# Nanobody variants against a TNase-like protein

The target was a TNase-like domain-containing protein from Bacillaceae.

Target sequence: MKLTGATETGRIPARLVETIDGDTIKVMVMGKIETVRYLLIDTPESKKPGLCIQPYAREAAIRNENLVKGGPLSLEFEQGNTKDSYGRLLAYVYVDGQSVQEKLLLEGLARVAYIINQPYKYLLEYQSDERMAKEDKRKIWSRPGYVTSRGFNGCGM

Starting nanobody (both chains are numbered sequentially, with no antibody scheme): EVQLVESGGGVVQPGGSLRLSCAASGFTFSFYKMYWYRQAAGIERELIAYILYFGNTEYVDSVKGRFTISRDNSENTMYLQMNSLRAEDTGLYYCARTEPGYLLMGLGPSGFQHWGQGTLVTVSS

All structures and outcomes here came from computational prediction, and none was measured in an experiment.

## 1. F31R

F31R, in the nanobody's CDR1, was predicted to boost binding and was carried forward. Phe31 had rested against the target's Met132. Arg31 kept that contact and added a salt bridge to Asp136, one turn along the same target helix. Arginine offers both a hydrocarbon stem for packing and a charged tip, and the new pairing probably outweighed any repulsion from the target's nearby Arg138.

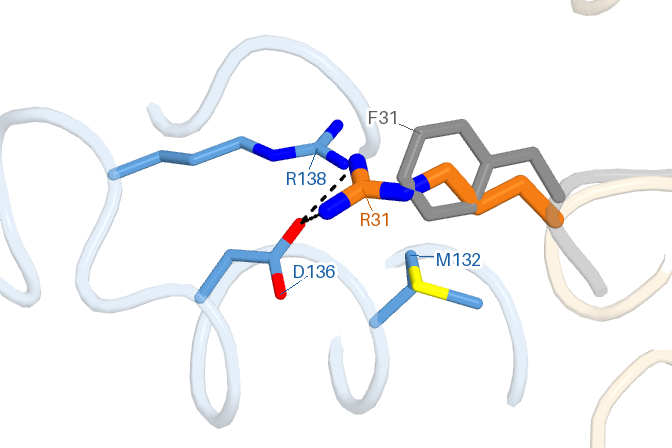
F31R, with the old side chain in gray, the new one in orange, and the target's Met132, Asp136 and Arg138 in blue. Only one of the repeated predictions is pictured each time, with dashes for its possible hydrogen bonds; the text counts only contacts that most of the models share.

## 2. Y53N

With Y53N in CDR2, the modelled interaction got much weaker than in the best design so far. Tyr53 had lain across the target's Leu106, Ser128, Asp129 and Met132 while hydrogen bonding to Asp129. The variant could not be placed reliably, so its contacts are unknown. Asparagine can form hydrogen bonds too, but it was probably too small to cover the same surface.

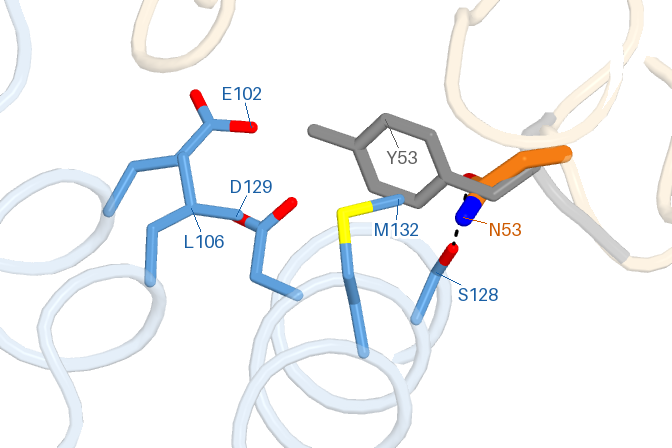
Y53N beside the target's Glu102, Leu106, Ser128, Asp129 and Met132.

## 3. L104F

L104F in CDR3 scored about level with the best design so far and was not kept. Leu104 had no consistent partner, whereas Phe104 leaned on the target's Glu125. However, the nanobody shifted, losing the backbone hydrogen bond from its Gly101 to the target's Ser99 and the contact between its Leu103 and Glu125. The gain and the losses may have cancelled.

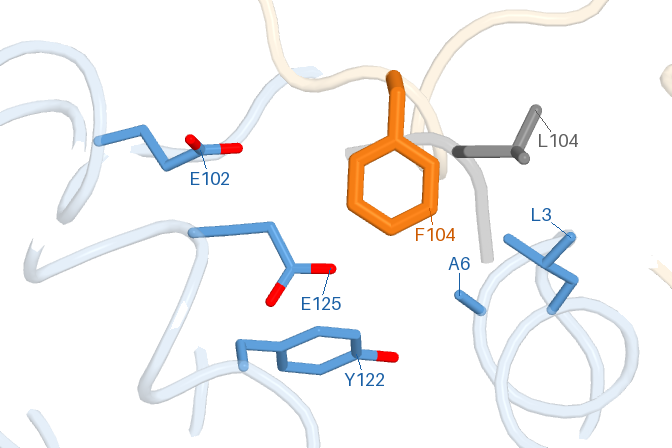
L104F with target residues including Glu102, Tyr122 and Glu125.

## 4. M105P

Predicted binding was essentially unchanged by M105P, so methionine stayed. Met105 in CDR3 had packed against the target's Tyr122, which proline only grazed in a shifted pose. Since a shorter, more rigid residue was tolerated, that particular contact seemed to contribute little.

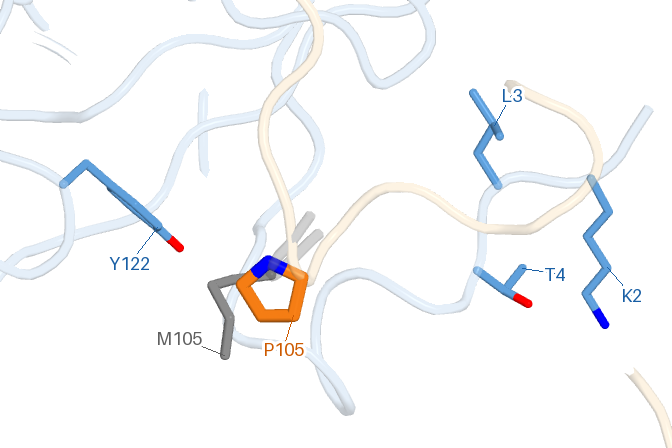
M105P near the target's Lys2, Leu3, Thr4 and Tyr122.

## 5. G108K

G108K, also in CDR3, was computed to be neutral and was set aside. Gly108 had brushed the target's Ala6, and lysine made only glancing contacts with Gly5, Ala6 and Glu8. The pose moved, and the backbone of the nanobody's Leu103 gained a hydrogen bond to the target's Glu102. Bringing a positive charge near Glu8 was not enough to produce a salt bridge.

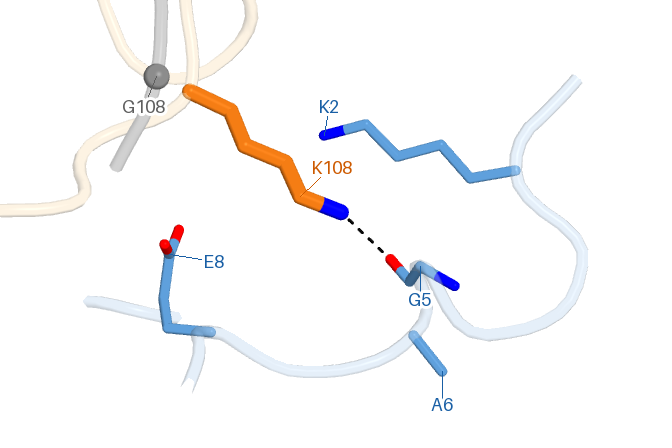
G108K near the target's Lys2, Gly5, Ala6 and Glu8.

## 6. F54R

F54R in CDR2 scored far below the best design so far. Phe54 had sat against the target's Arg131, Met132 and Glu135, and the variant yielded no trustworthy pose. Charged residues have hydrocarbon stems that can cradle an aromatic ring. Arginine might have paired with Glu135, but it plausibly fitted this surface less well and risked repulsion from Arg131.

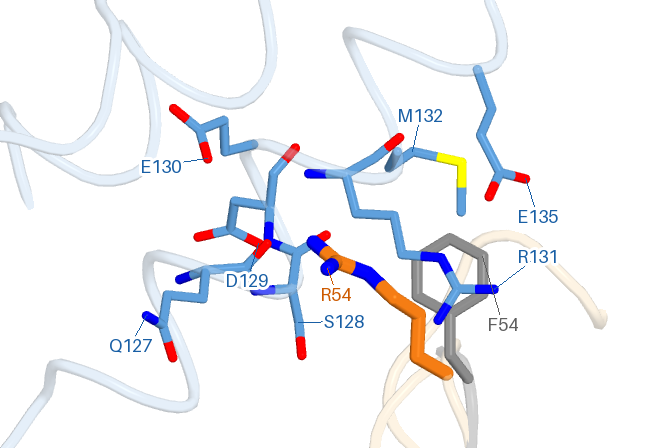
F54R laid onto the earlier design's pose, with target residues including Arg131, Met132 and Glu135.

## 7. Y59T

Y59T made no appreciable difference in silico and was not retained. Tyr59 in CDR2 had only skimmed the target's Met1, and threonine found no lasting contact. This aromatic ring lay at the fringe of the interface, where there was apparently little to lose.

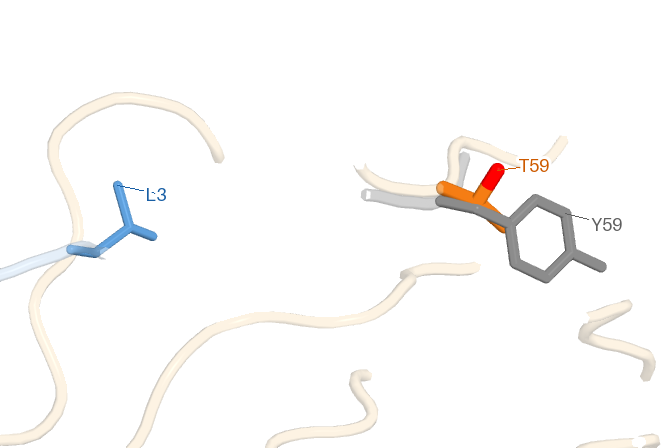
Y59T with the target's Leu3.

## 8. G106M

G106M in CDR3 was computed to be unfavorable. Gly106 had scarcely reached the target's Arg11, while methionine packed against both Arg11 and Gly97. Meanwhile, the backbone hydrogen bond between the nanobody's Gly101 and the target's Ser99 disappeared. The added bulk, or the loss of glycine's flexibility, may have disturbed the loop by more than the new packing could repay.

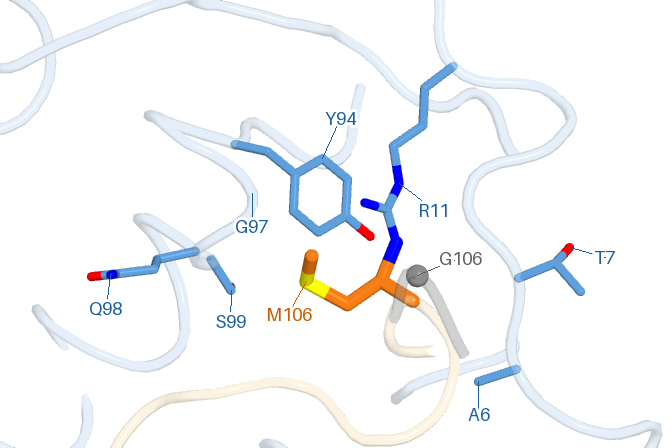
G106M among target residues including Arg11, Gly97 and Ser99.

## 9. L52H

L52H was predicted to diminish binding sharply. Leu52 in CDR2 had nestled against the target's Glu125 and Ser128, and the histidine variant had no dependable pose to inspect. One possible reading is that a flat, polar ring fitted poorly where leucine had sat, next to the nanobody's Tyr53 and Phe54.

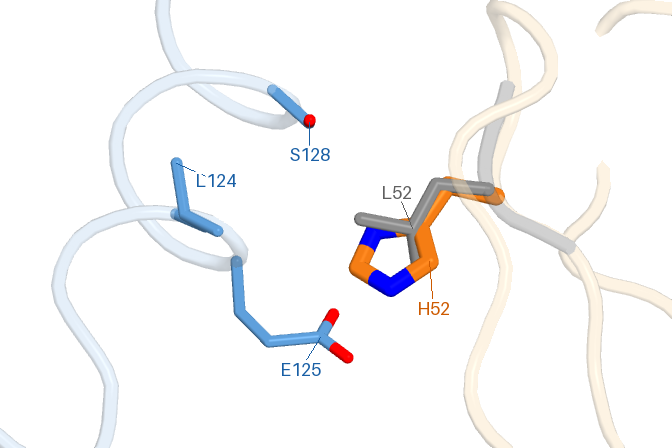
L52H beside the target's Leu124, Glu125 and Ser128.

## 10. L104S

The modelled interaction got stronger with L104S, which joined F31R in the best design so far. Where Leu104 had lacked a stable contact, Ser104 hydrogen bonded to the target's Glu125 through both its backbone and its side chain. A small hydroxyl residue suits a carboxylate because it presents two donors close together. That could explain why serine helped where phenylalanine, which merely packed on Glu125, had not.

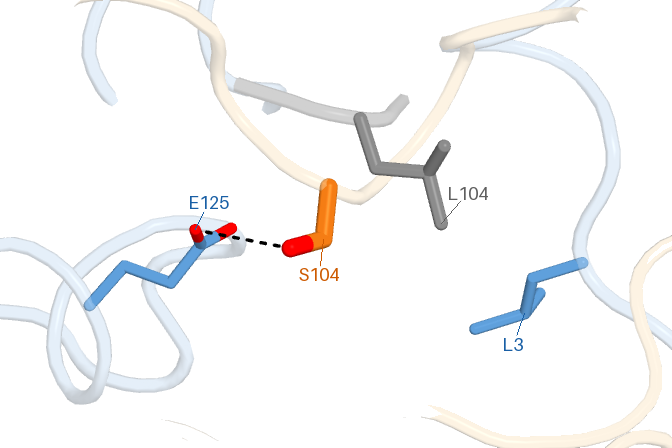
L104S with the target's Leu3 and Glu125.

## 11. S30D

S30D in CDR1 left predicted binding about where it was and was dropped. Serine and aspartate alike made only marginal contact with the target's Met132. The added negative charge found no partner, consistent with a position at the rim of the site.

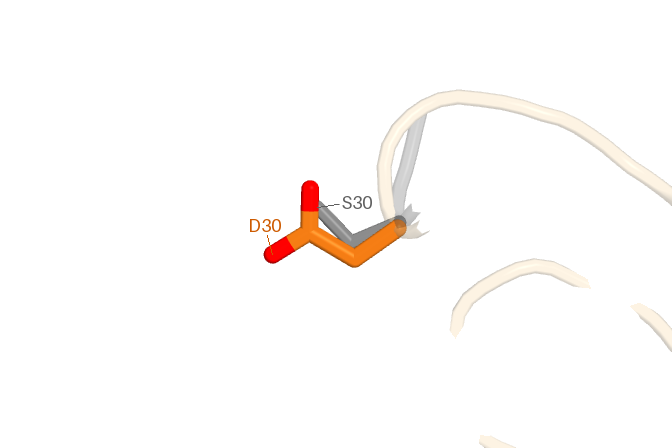
S30D, with no target residue close enough to be drawn.

## 12. F54E

F54E underperformed the best design so far by a wide margin in silico. Glu54 formed a salt bridge with the target's Arg131 and a hydrogen bond with Ser128, packing against both, and the nanobody's Leu103 gained a backbone hydrogen bond to the target's Glu102. But the phenylalanine's contacts with Met132 and Glu135 were gone.

Both a positive and a negative replacement had now fared very poorly at position 54. The likeliest common cause was loss of the broad nonpolar ring, for which even several new polar contacts did not compensate.

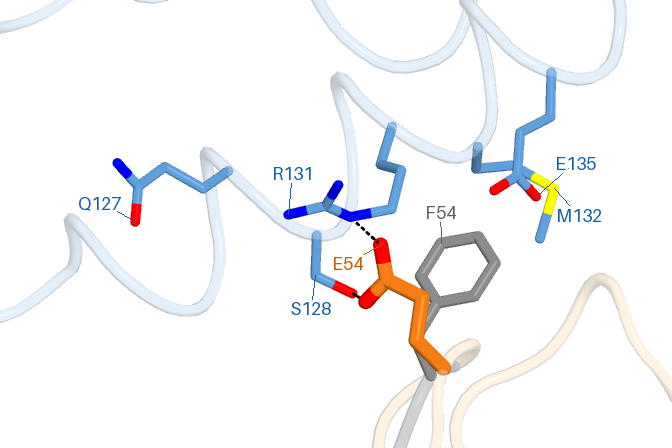
F54E with target residues including Ser128, Arg131, Met132 and Glu135.

## 13. R31K

R31K scored on a par with the best design so far, so arginine remained. Lys31 reproduced the packing on the target's Met132, the salt bridge to Asp136 and the proximity to Arg138. This suggested that the useful feature was a positive charge on a long stem, which either residue could supply.

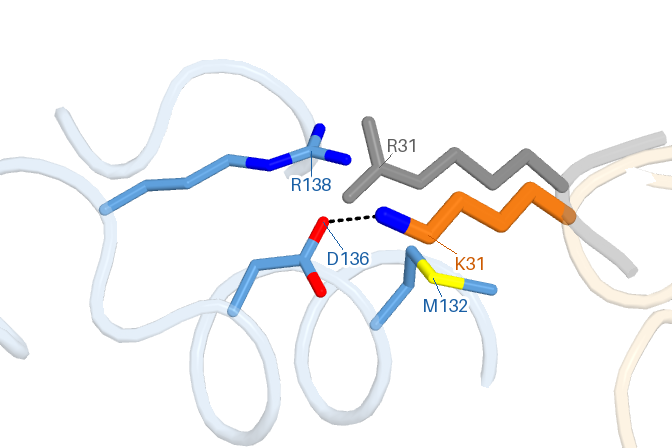
R31K beside the target's Met132, Asp136 and Arg138.

## 14. Y53N

Y53N, this time in the design carrying Ser104, was predicted to weaken binding. Tyr53 had hydrogen bonded to the target's Glu102 and Asp129 and packed against Leu106, Ser128, Asp129 and Met132. Asn53 retained only the Met132 contact. A new backbone hydrogen bond from the nanobody's Tyr102 to the target's Glu102 did not make up the difference, supporting the idea that position 53 needed tyrosine's size and reach.

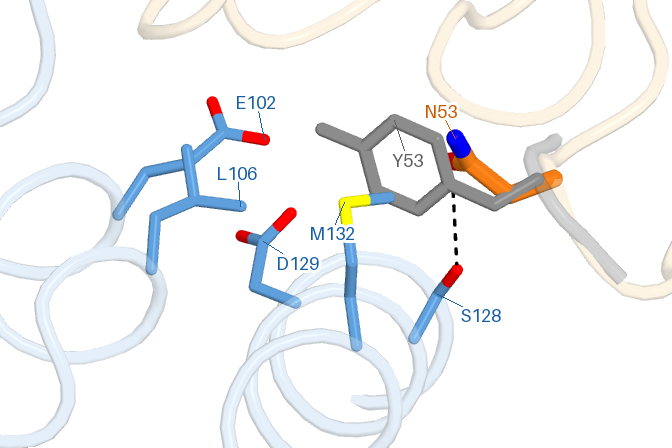
Y53N in the Ser104 design, with the target's Glu102, Leu106, Ser128, Asp129 and Met132.

## 15. F112I

F112I in CDR3 scored above the best design so far and was kept alongside F31R and L104S. Neither Phe112 nor Ile112 made a persistent contact with the target, so direct contacts did not explain the gain. Elsewhere, the backbone of the nanobody's Gly101 acquired a hydrogen bond to the target's Glu102. The mutation may have acted indirectly, by changing how the loop settled.

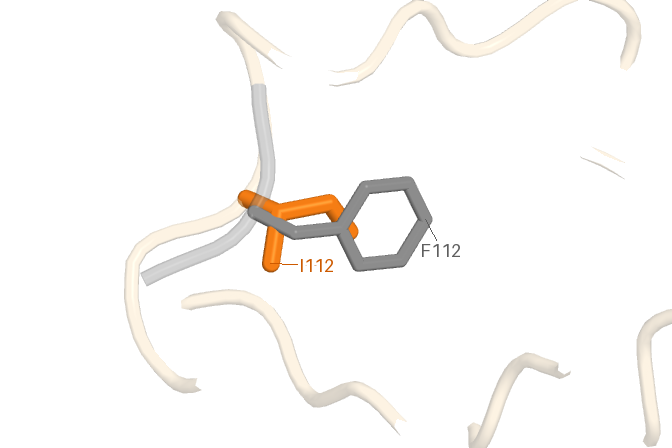
F112I, with no target residue near enough to appear.

## 16. S30Y

The modelled interaction held steady with S30Y, which was not adopted. Tyr30 packed against the target's Met132, which serine had hardly touched. However, the nanobody's Arg31 lost its own contact with Met132, and its Gly101 lost the hydrogen bond to the target's Glu102. The larger residue appeared to trade contacts with its neighbor for no net benefit.

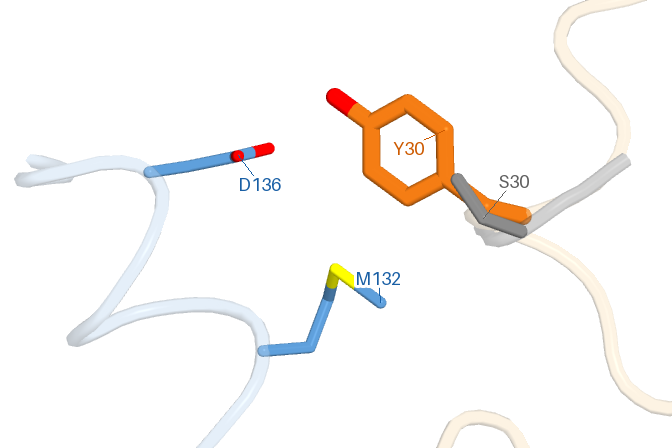
S30Y near the target's Met132 and Asp136.

## 17. Y102T

Y102T in CDR3 was predicted to diminish binding. The nanobody's Tyr102 had rested on the target's Gln98. Threonine instead hydrogen bonded to Gln98 through its side chain, and to Gln98 and the target's Glu102 through its backbone, while the neighboring Gly101 lost its bond to Glu102. Hydrogen bonds at a surface must compete with water, so the new ones may have been worth less than the ring packing and the bond they replaced.

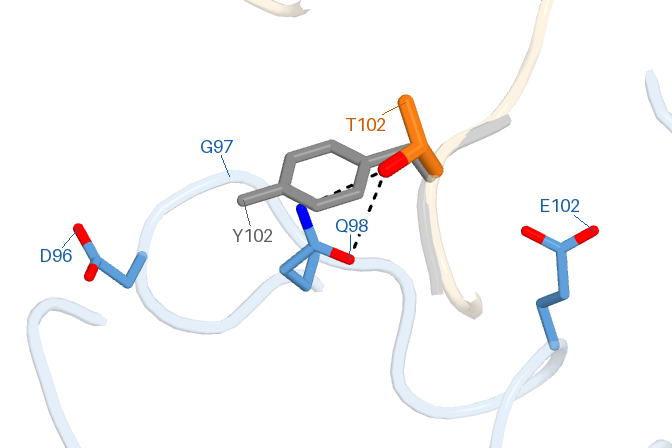
Y102T beside the target's Asp96, Gly97, Gln98 and Glu102.

## The best design and what the target favors

The best design overall combined F31R, L104S and F112I. It scored far above the starting nanobody, and its interface was predicted with confidence.

Final sequence: EVQLVESGGGVVQPGGSLRLSCAASGFTFSRYKMYWYRQAAGIERELIAYILYFGNTEYVDSVKGRFTISRDNSENTMYLQMNSLRAEDTGLYYCARTEPGYLSMGLGPSGIQHWGQGTLVTVSS

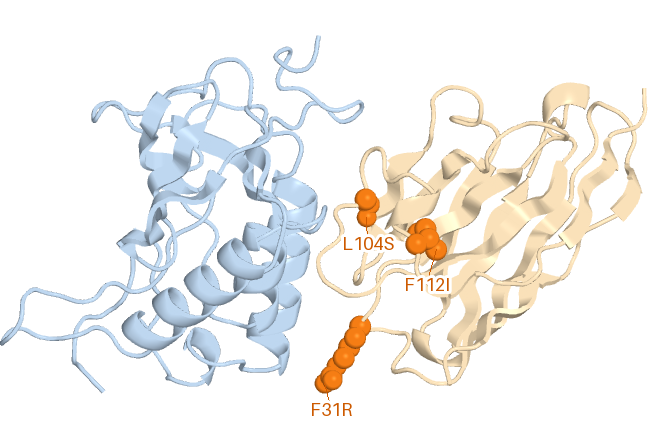
The final complex, with the target in pale blue, the nanobody in pale orange, and the side chains of Arg31, Ser104 and Ile112 as orange spheres.

The predictions favored a nonpolar and aromatic CDR2 patch against the target helix running from Leu124 to Asp136. In the final model, the nanobody's Leu52 met Glu125, Tyr53 covered Ser128, Asp129, Met132 and the adjacent Leu106 while hydrogen bonding to Asp129, and Phe54 lay on Arg131, Met132 and Glu135. Every polar or charged replacement tried at these three positions was computed to be unfavorable.

Around that patch, the models favored side chains matched to the target's acidic residues: arginine or lysine at position 31 for Asp136, and a small hydrogen bond donor, serine, at 104 for Glu125. The nanobody's Lys33 formed salt bridges with Glu102 and Glu125, although it was never varied.

In CDR3, the preferred arrangement had the Gly101 backbone bonded to the target's Ser99 and Glu102, an aromatic ring at 102 on the target's Gln98, and the untested Leu103 packed among target residues including Tyr94, Tyr122 and Tyr126. Glycine was favored over methionine at 106, and isoleucine over phenylalanine at 112. The mutations tried at 30, 59, 105 and 108 made little difference. Above all, the predictions argued against giving up aromatic packing for extra polar contacts, or adding bulk at the expense of the loop's backbone hydrogen bonds.